Engineer: The target is the YqzH-like protein from Bacillaceae: MDEKFLLKMLRNSFLQYGRDLNEDPLSKDDYIQLIKKAAIEKDPNTEWYEVIEDVVYAYITNQE

The starting antibody Fv, with its heavy chain (HC) and light chain (LC) each numbered sequentially, is: VH: QVQLVQSGAEVKKPGASVKVSCKAFGYTFTNSLTHWVRQAPGQGLEWVGWILNKYGYTNYAQKFQGRVTMTRDTSISTAYMELSRLRSDDTAVYYCARNNSDLRNLGIWGQGTMVTVSS VL: DIQMTQSPSSVSASVGDRVTIACRASESISKKLNWYQQRPGKAPQLLIYAASTLHSGVPSRFSGSGSGTDFTLTINSLQPEDFATYYCQQSFSLKSTFGGGTKLEIK

Backbone model:
Amino acid sequence: MDEKFLLKMLRNSFLQYGRDLNEDPLSKDDYIQLIKKAAIEKDPNTEWYEVIEDVVYAYITNQE
Amino acid sequence: QVQLVQSGAEVKKPGASVKVSCKAFGYTFTNSLTHWVRQAPGQGLEWVGWILNKYGYTNYAQKFQGRVTMTRDTSISTAYMELSRLRSDDTAVYYCARNNSDLRNLGIWGQGTMVTVSS
Amino acid sequence: DIQMTQSPSSVSASVGDRVTIACRASESISKKLNWYQQRPGKAPQLLIYAASTLHSGVPSRFSGSGSGTDFTLTINSLQPEDFATYYCQQSFSLKSTFGGGTKLEIK
């Protein structure tokens, strides 16, 4: 999967919550965890942007 | 014992402001959004906006932009909605609600606060 | 904004009947559609999320279906306590919107 594409989706998703990842980046561990969770949750019936939106929502609202 | 308890009914005159509170019990307040939804008498549900409890970021329905302010006090697990320059058509029950787990649905609702705006 | 159109606006039915309520989105919302029940004088309660998943404690006579733009809520074997107003809500956008509601009246 194109990592540049996923990072762009992550940045766009976090901006909706007022977090600019260019100024306030994710830790390496959080980035890896989010991408890993997205890959696990992706299936043929969903688009990558939908999965990214879901994992970011979970990160922002319910992190543990 | 997840619960949202709202402040009591308010009666206001046109042009005034109202501030409704919503206190959370039984969950980690900072791990959720608080939504506000209103319902005019005999009418349907209308989404007003949300606040991200941890950071205080907000997102408002366009209709309320410029008149609504959502805030919170994390030390007492309480969210607030203030609506200014009240009009008679702002008369409604105002609900707070929170997301259910890591989903964007509204699984927990407060009891509602009646705000009456009359001359 | 995503417009949600709910039909019918009201329906009358007898206990034991099967009732179907429709909700249409102005653009695809995938399966991000939720259903709420509101009894008179009470706050709304979540019935169904993700188009078809029953919320905890909701009787199995309730079911939801659909994806994209067209969704339905079905109540099998209608009970007296199902007298209420039902709302759909899209949670695809962070700016959520509700349908206009369907009032279910028991004959």

Analyst: All structures and outcomes here are computed predictions, not measurements from an assay.

Engineer: Suppose we put alanine in place of HC Tyr57, in CDR-H2. What happens to binding?

Analyst: It is predicted to improve greatly. The starting design has no reliable modelled placement, so the tyrosine's contacts are unknown. The alanine rests against target Tyr17, which suggests that a small side chain lets the loop settle where a bulky ring does not. This variant becomes the working design.

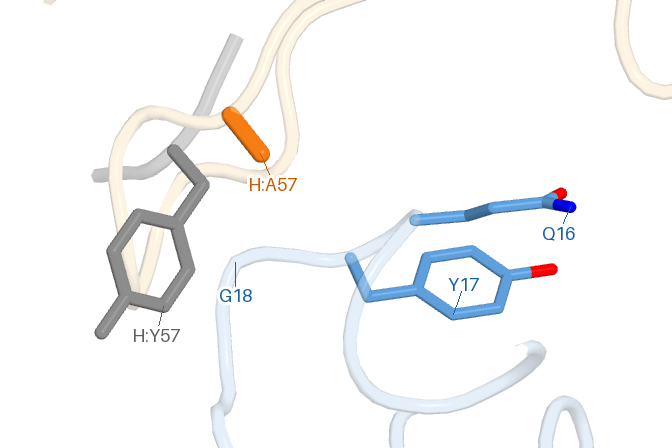
Alanine (orange) in place of HC Tyr57 (gray), with target Gln16, Tyr17 and Gly18 in blue. Here and below, any dashes link polar atoms that lie close in one sampled model; a bond that most other predictions lack is treated as absent in the text.

Engineer: Would threonine in place of HC Tyr55 in CDR-H2, with serine in place of HC Asp102 in CDR-H3, make it bind any differently?

Analyst: Yes, more weakly, by the prediction. HC Tyr55 lies against target Arg19 and HC Asp102 against target Ala58, whereas both replacements only graze the target. HC Asn31 also loses its hydrogen bond to the backbone of target Gln63. Looser packing may be responsible, but neither edit can be singled out.

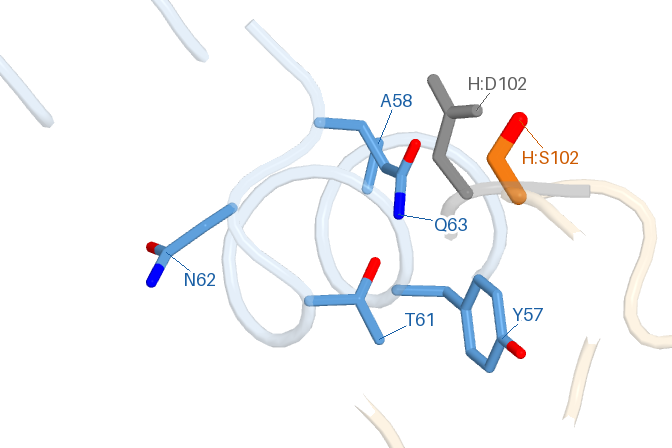
Serine in place of HC Asp102, with target Tyr57, Ala58 and Gln63.

Engineer: Does serine in place of HC Tyr55, with threonine in place of HC Asp102, favour or disfavour binding?

Analyst: The pair strongly disfavours predicted binding. Serine trades the packing on target Arg19 for a hydrogen bond to the backbone of target Tyr17, while threonine still meets target Ala58. The bond from HC Asn31 to target Gln63 disappears again, though these contacts don't explain why this drop is larger.

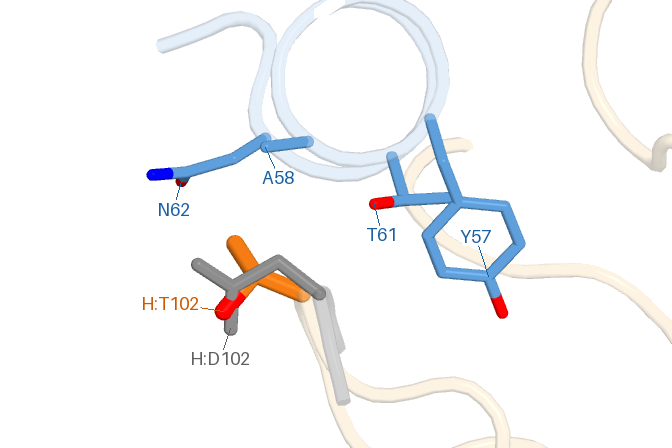
Threonine in place of HC Asp102, with target Tyr57, Ala58, Thr61 and Asn62.

Engineer: Is the variant with isoleucine in place of LC Phe92, in CDR-L3, a poorer binder than the working design?

Analyst: Yes, it is predicted to be much poorer. The phenylalanine lies against target Tyr49 and Glu50, and isoleucine finds no lasting contact. Both are hydrophobic, so the reach and flat face of the ring probably matter here.

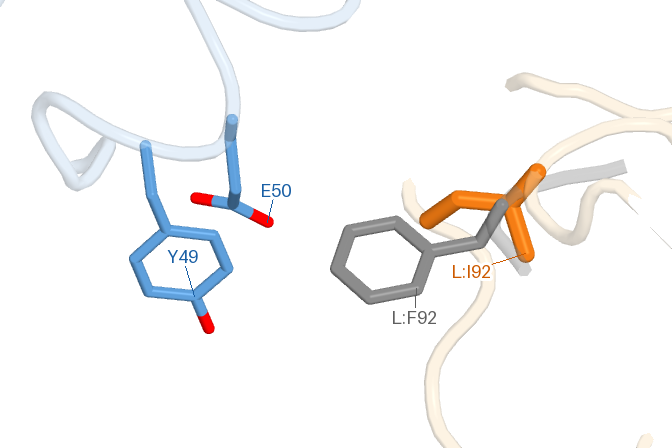
Isoleucine in place of LC Phe92, with target Tyr49 and Glu50.

Engineer: Glycine in place of HC Asn31, in CDR-H1: good idea or bad idea?

Analyst: Bad idea; predicted binding drops. The asparagine sits against target Gln63 and hydrogen bonds to its backbone and to target Glu64. Glycine only brushes target Ile60, Thr61 and Asn62, so the loop seems to lose its hold on the target's C-terminal tail.

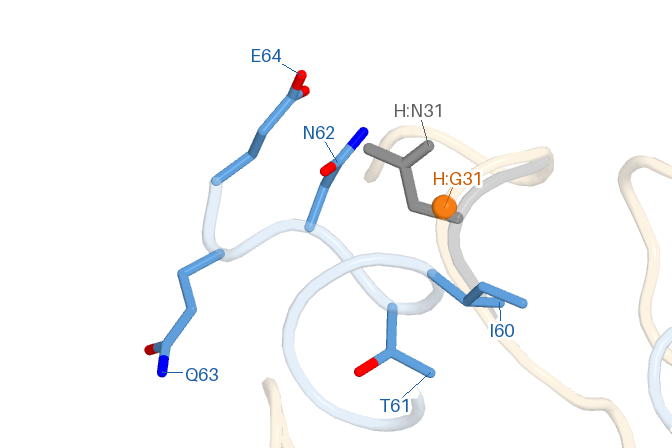
Glycine in place of HC Asn31, with target Ile60 through Glu64.

Engineer: Would asparagine in place of HC Trp50 in CDR-H2, with valine in place of HC Asn99 in CDR-H3, count as affinity-maturing?

Analyst: No, the pair sharply erodes predicted affinity. The tryptophan packs against target Tyr17, while its replacement has no stable partner. Valine still touches target Tyr57 but cannot make the side-chain hydrogen bond that HC Asn99 offers it.

Elsewhere, LC Phe92 leaves target Glu50, and HC Lys54 approaches the similarly charged target Arg19. New hydrogen bonds from HC Tyr55 to target Arg19 and Asp24 apparently don't compensate. Each edit's share of the loss is unknown, and neither is kept.

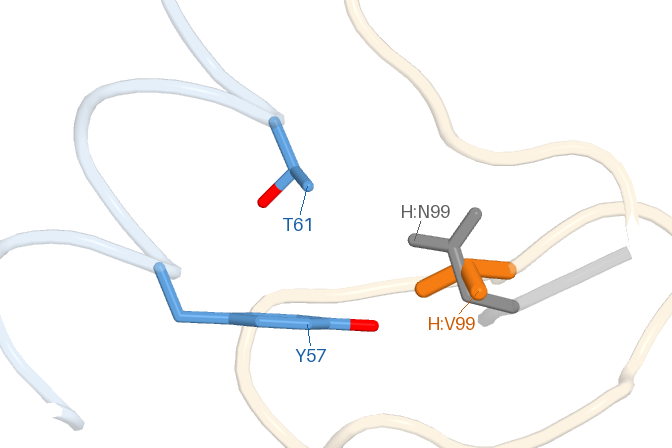
Valine in place of HC Asn99, with target Tyr57 and Thr61.

Engineer: Suppose glycine goes in place of HC Asp102. What happens to binding?

Analyst: It is expected to improve. The aspartate leans on target Ala58, whereas glycine uses its backbone to hydrogen bond with target Thr61, including a backbone-to-backbone bond. Having no side chain may let the loop approach or bend in a way that aspartate, serine and threonine do not. HC Gly102 joins HC Ala57 in the working design.

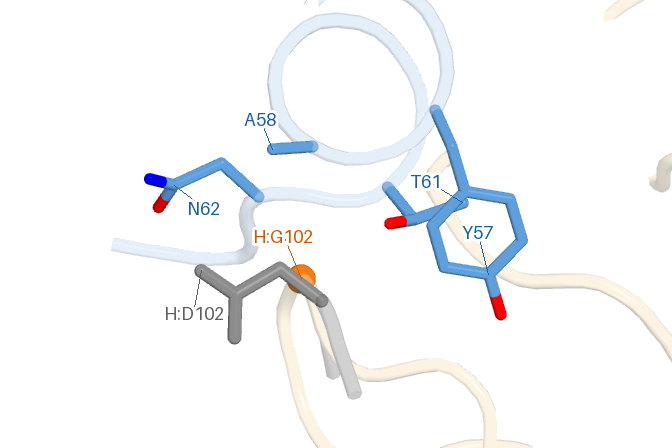
Glycine in place of HC Asp102, with target Tyr57, Ala58, Thr61 and Asn62.

Engineer: Would proline in place of HC Asn99 leave it binding any differently?

Analyst: No, essentially no differently in the prediction. In this working design the asparagine only skims target Tyr57 and Thr61, and proline skims the same tyrosine. With the earlier hydrogen bond already gone, there seems little to lose. The working design is unchanged.

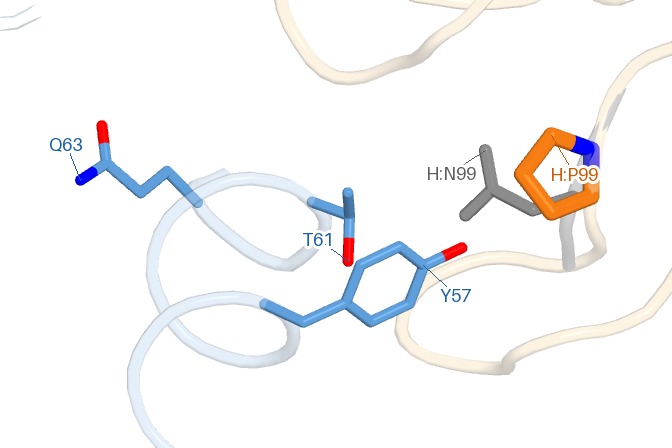
Proline in place of HC Asn99, with target Tyr57, Thr61 and Gln63.

Engineer: Does glutamine in place of HC Thr28, in CDR-H1, favour or disfavour binding?

Analyst: It is predicted to do neither. Threonine makes faint contact with target Gln63, and glutamine hydrogen bonds to that residue through its own backbone. The longer side chain appears to add nothing, so threonine stays.

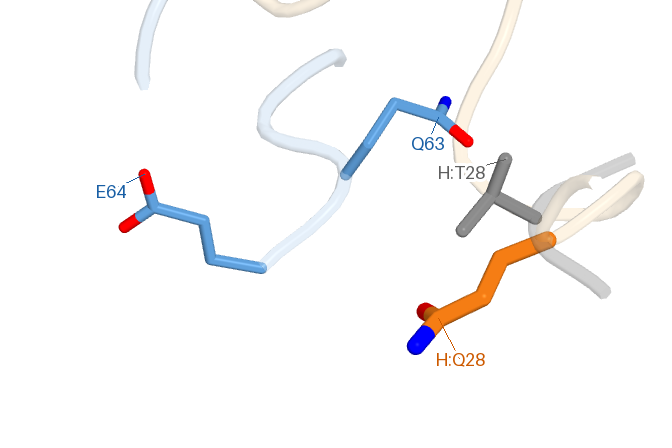
Glutamine in place of HC Thr28, with target Gln63 and Glu64.

Engineer: Is the variant with alanine in place of HC Thr28 a poorer binder?

Analyst: No, it is modelled as an equivalent one. The faint contact with target Gln63 again becomes a backbone hydrogen bond. Since alanine and glutamine behave alike, side-chain identity probably matters little here. The edit is not kept.

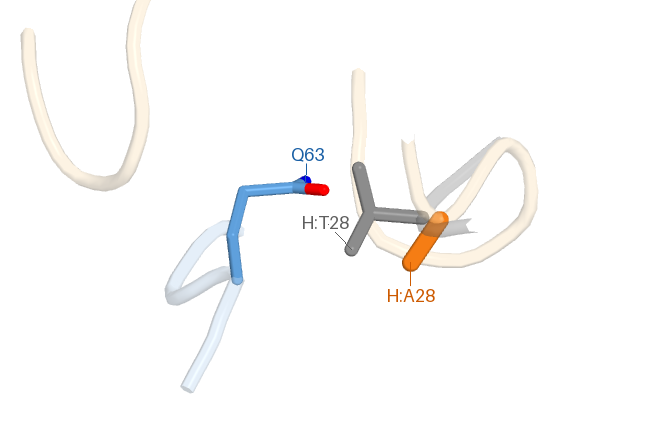
Alanine in place of HC Thr28, with target Gln63.

Engineer: Asparagine in place of HC Tyr55, plus lysine in place of HC Arg104 in CDR-H3: good idea or bad?

Analyst: Neither, really. Predicted binding holds steady. Asparagine swaps the ring's packing on target Gly18 and Arg19 for a hydrogen bond to the backbone of target Tyr17. Lysine loses arginine's bond to the backbone of target Glu53, but keeps the salt bridge with target Asp54 and the packing on target Tyr57. A long, positive side chain may be enough there, although the edits could offset each other. Neither is carried forward.

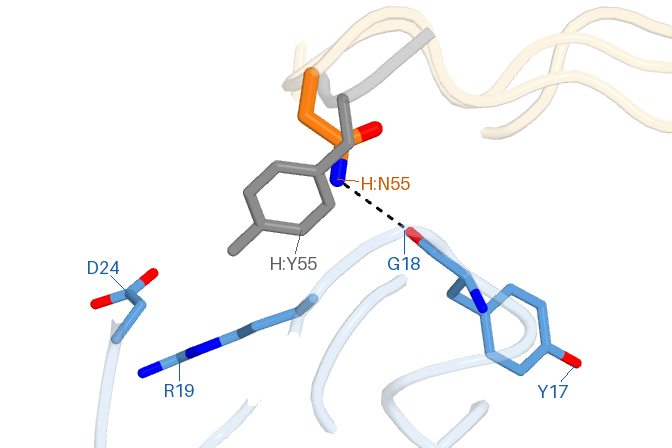
Asparagine in place of HC Tyr55, with target Tyr17, Gly18, Arg19 and Asp24.

Engineer: Would lysine in place of HC Asn31, together with proline in place of HC Asn99, be affinity-maturing?

Analyst: Yes, the pair matures predicted affinity. Lysine keeps the backbone hydrogen bond to target Gln63, but gives up asparagine's packing there and its bond to the backbone of target Asn62. HC Tyr27 now settles against target Gln63, while proline only grazes target Tyr57.

Proline alone makes no clear difference, which points to the lysine or the combination. CDR-H1 may sit better on the tail, though the contacts explain this only partly. Both edits enter the working design.

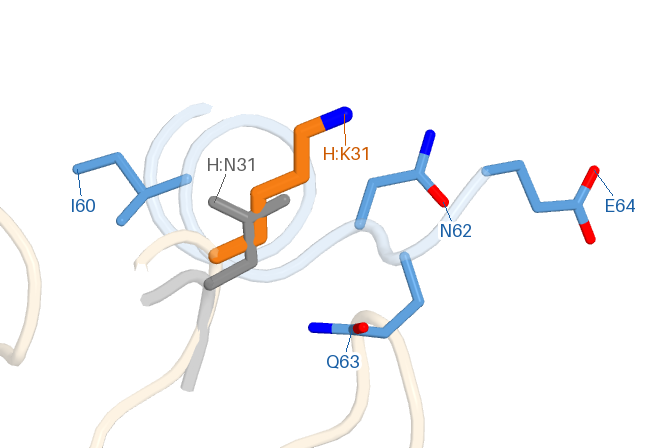
Lysine in place of HC Asn31, with target Ile60, Asn62, Gln63 and Glu64.

Engineer: Suppose we introduce phenylalanine in place of HC Leu103, in CDR-H3. What happens?

Analyst: Probably little change in computed binding. Either residue hydrogen bonds to target Tyr57 through its backbone, and the ring gains no contact of its own, which may be why. Leucine stays.

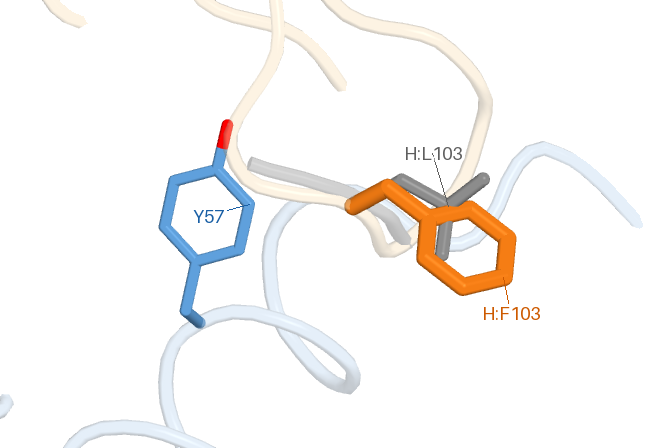
Phenylalanine in place of HC Leu103, with target Tyr57.

Engineer: Would isoleucine in place of LC Leu94, in CDR-L3, make it bind any differently?

Analyst: No, predicted binding is essentially the same. Leucine rests on target Gln16 and Tyr17. Isoleucine keeps only the glutamine contact, but HC Tyr55 now meets target Tyr17, perhaps making up the difference. The working design keeps leucine.

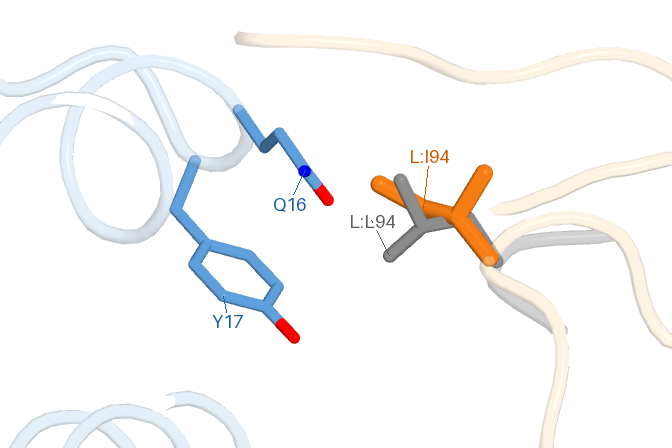
Isoleucine in place of LC Leu94, with target Gln16 and Tyr17.

Engineer: Does phenylalanine in place of LC Leu94 favour or disfavour binding?

Analyst: Neither, as modelled. The ring keeps leucine's contacts with target Gln16 and Tyr17 and reaches target Glu53, while HC Tyr55 again picks up target Tyr17. The added contact brings no clear gain, suggesting that several hydrophobic shapes serve equally well. This edit is also left out.

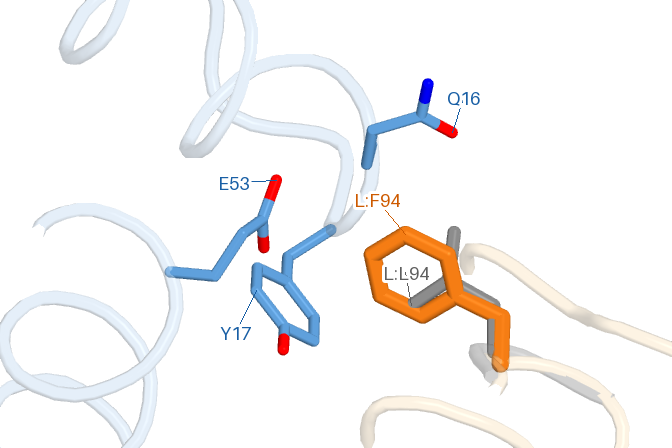
Phenylalanine in place of LC Leu94, with target Gln16, Tyr17 and Glu53.

Engineer: Is the variant with serine in place of HC Leu52 in CDR-H2, and asparagine in place of HC Ser101 in CDR-H3, a poorer binder?

Analyst: No, it is predicted to be equivalent. HC Ser52 loses leucine's contact with target Ile60, but stays against target Tyr17 and hydrogen bonds to its backbone. HC Asn101 keeps the packing and hydrogen bond at target Gln63, while the bond to target Asn62 gives way to packing.

HC Lys31, Leu33 and Pro99 also gain packing on target Gln63, Tyr17 and Tyr57, respectively. Gains and losses seem to balance, and neither edit is kept.

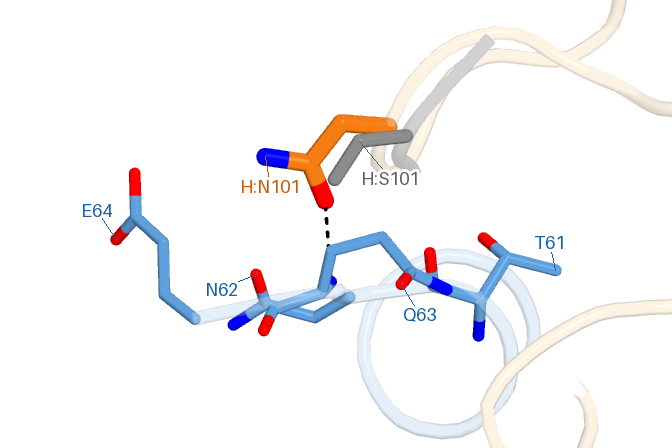
Asparagine in place of HC Ser101, with target Thr61 through Glu64.

Engineer: Which design ranks best overall?

Analyst: The one with alanine in place of HC Tyr57, glycine in place of HC Asp102, lysine in place of HC Asn31 and proline in place of HC Asn99. It is predicted to bind far better than the start, with a confidently modelled interface.

Its sequence is: VH: QVQLVQSGAEVKKPGASVKVSCKAFGYTFTKSLTHWVRQAPGQGLEWVGWILNKYGATNYAQKFQGRVTMTRDTSISTAYMELSRLRSDDTAVYYCARPNSGLRNLGIWGQGTMVTVSS VL: DIQMTQSPSSVSASVGDRVTIACRASESISKKLNWYQQRPGKAPQLLIYAASTLHSGVPSRFSGSGSGTDFTLTINSLQPEDFATYYCQQSFSLKSTFGGGTKLEIK

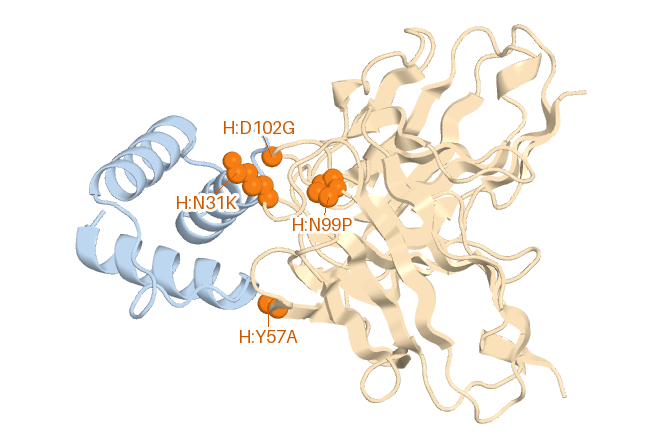
The whole final complex, with the target pale blue, the binder pale orange and the side chains that differ from the start as orange spheres.

Engineer: What does this target want from a binder?

Analyst: Around target Tyr17, the predictions favour a small side chain at HC position 57, alongside packing from HC Trp50, HC Leu52 and a hydrophobic residue at LC position 94. Along the target's helix, they favour an aromatic ring at LC position 92 against target Glu50, while the positive charges of HC Arg104 and LC Lys32 pair with target Asp54.

Toward the tail, they favour backbone hydrogen bonds: HC Gly102 with target Thr61, HC Leu103 with target Tyr57, and HC Thr28 and Lys31 with target Gln63. That lysine is favoured in company with HC Pro99, and a small polar residue at HC position 101 meets target Asn62 and Gln63. HC positions 28 and 103 tolerate the alternatives tried.

The predictions argue against tyrosine at HC position 57, glycine at HC position 31 and isoleucine at LC position 92. They also disfavour asparagine at HC position 50 paired with valine at 99, and the serine and threonine pairings at HC positions 55 and 102.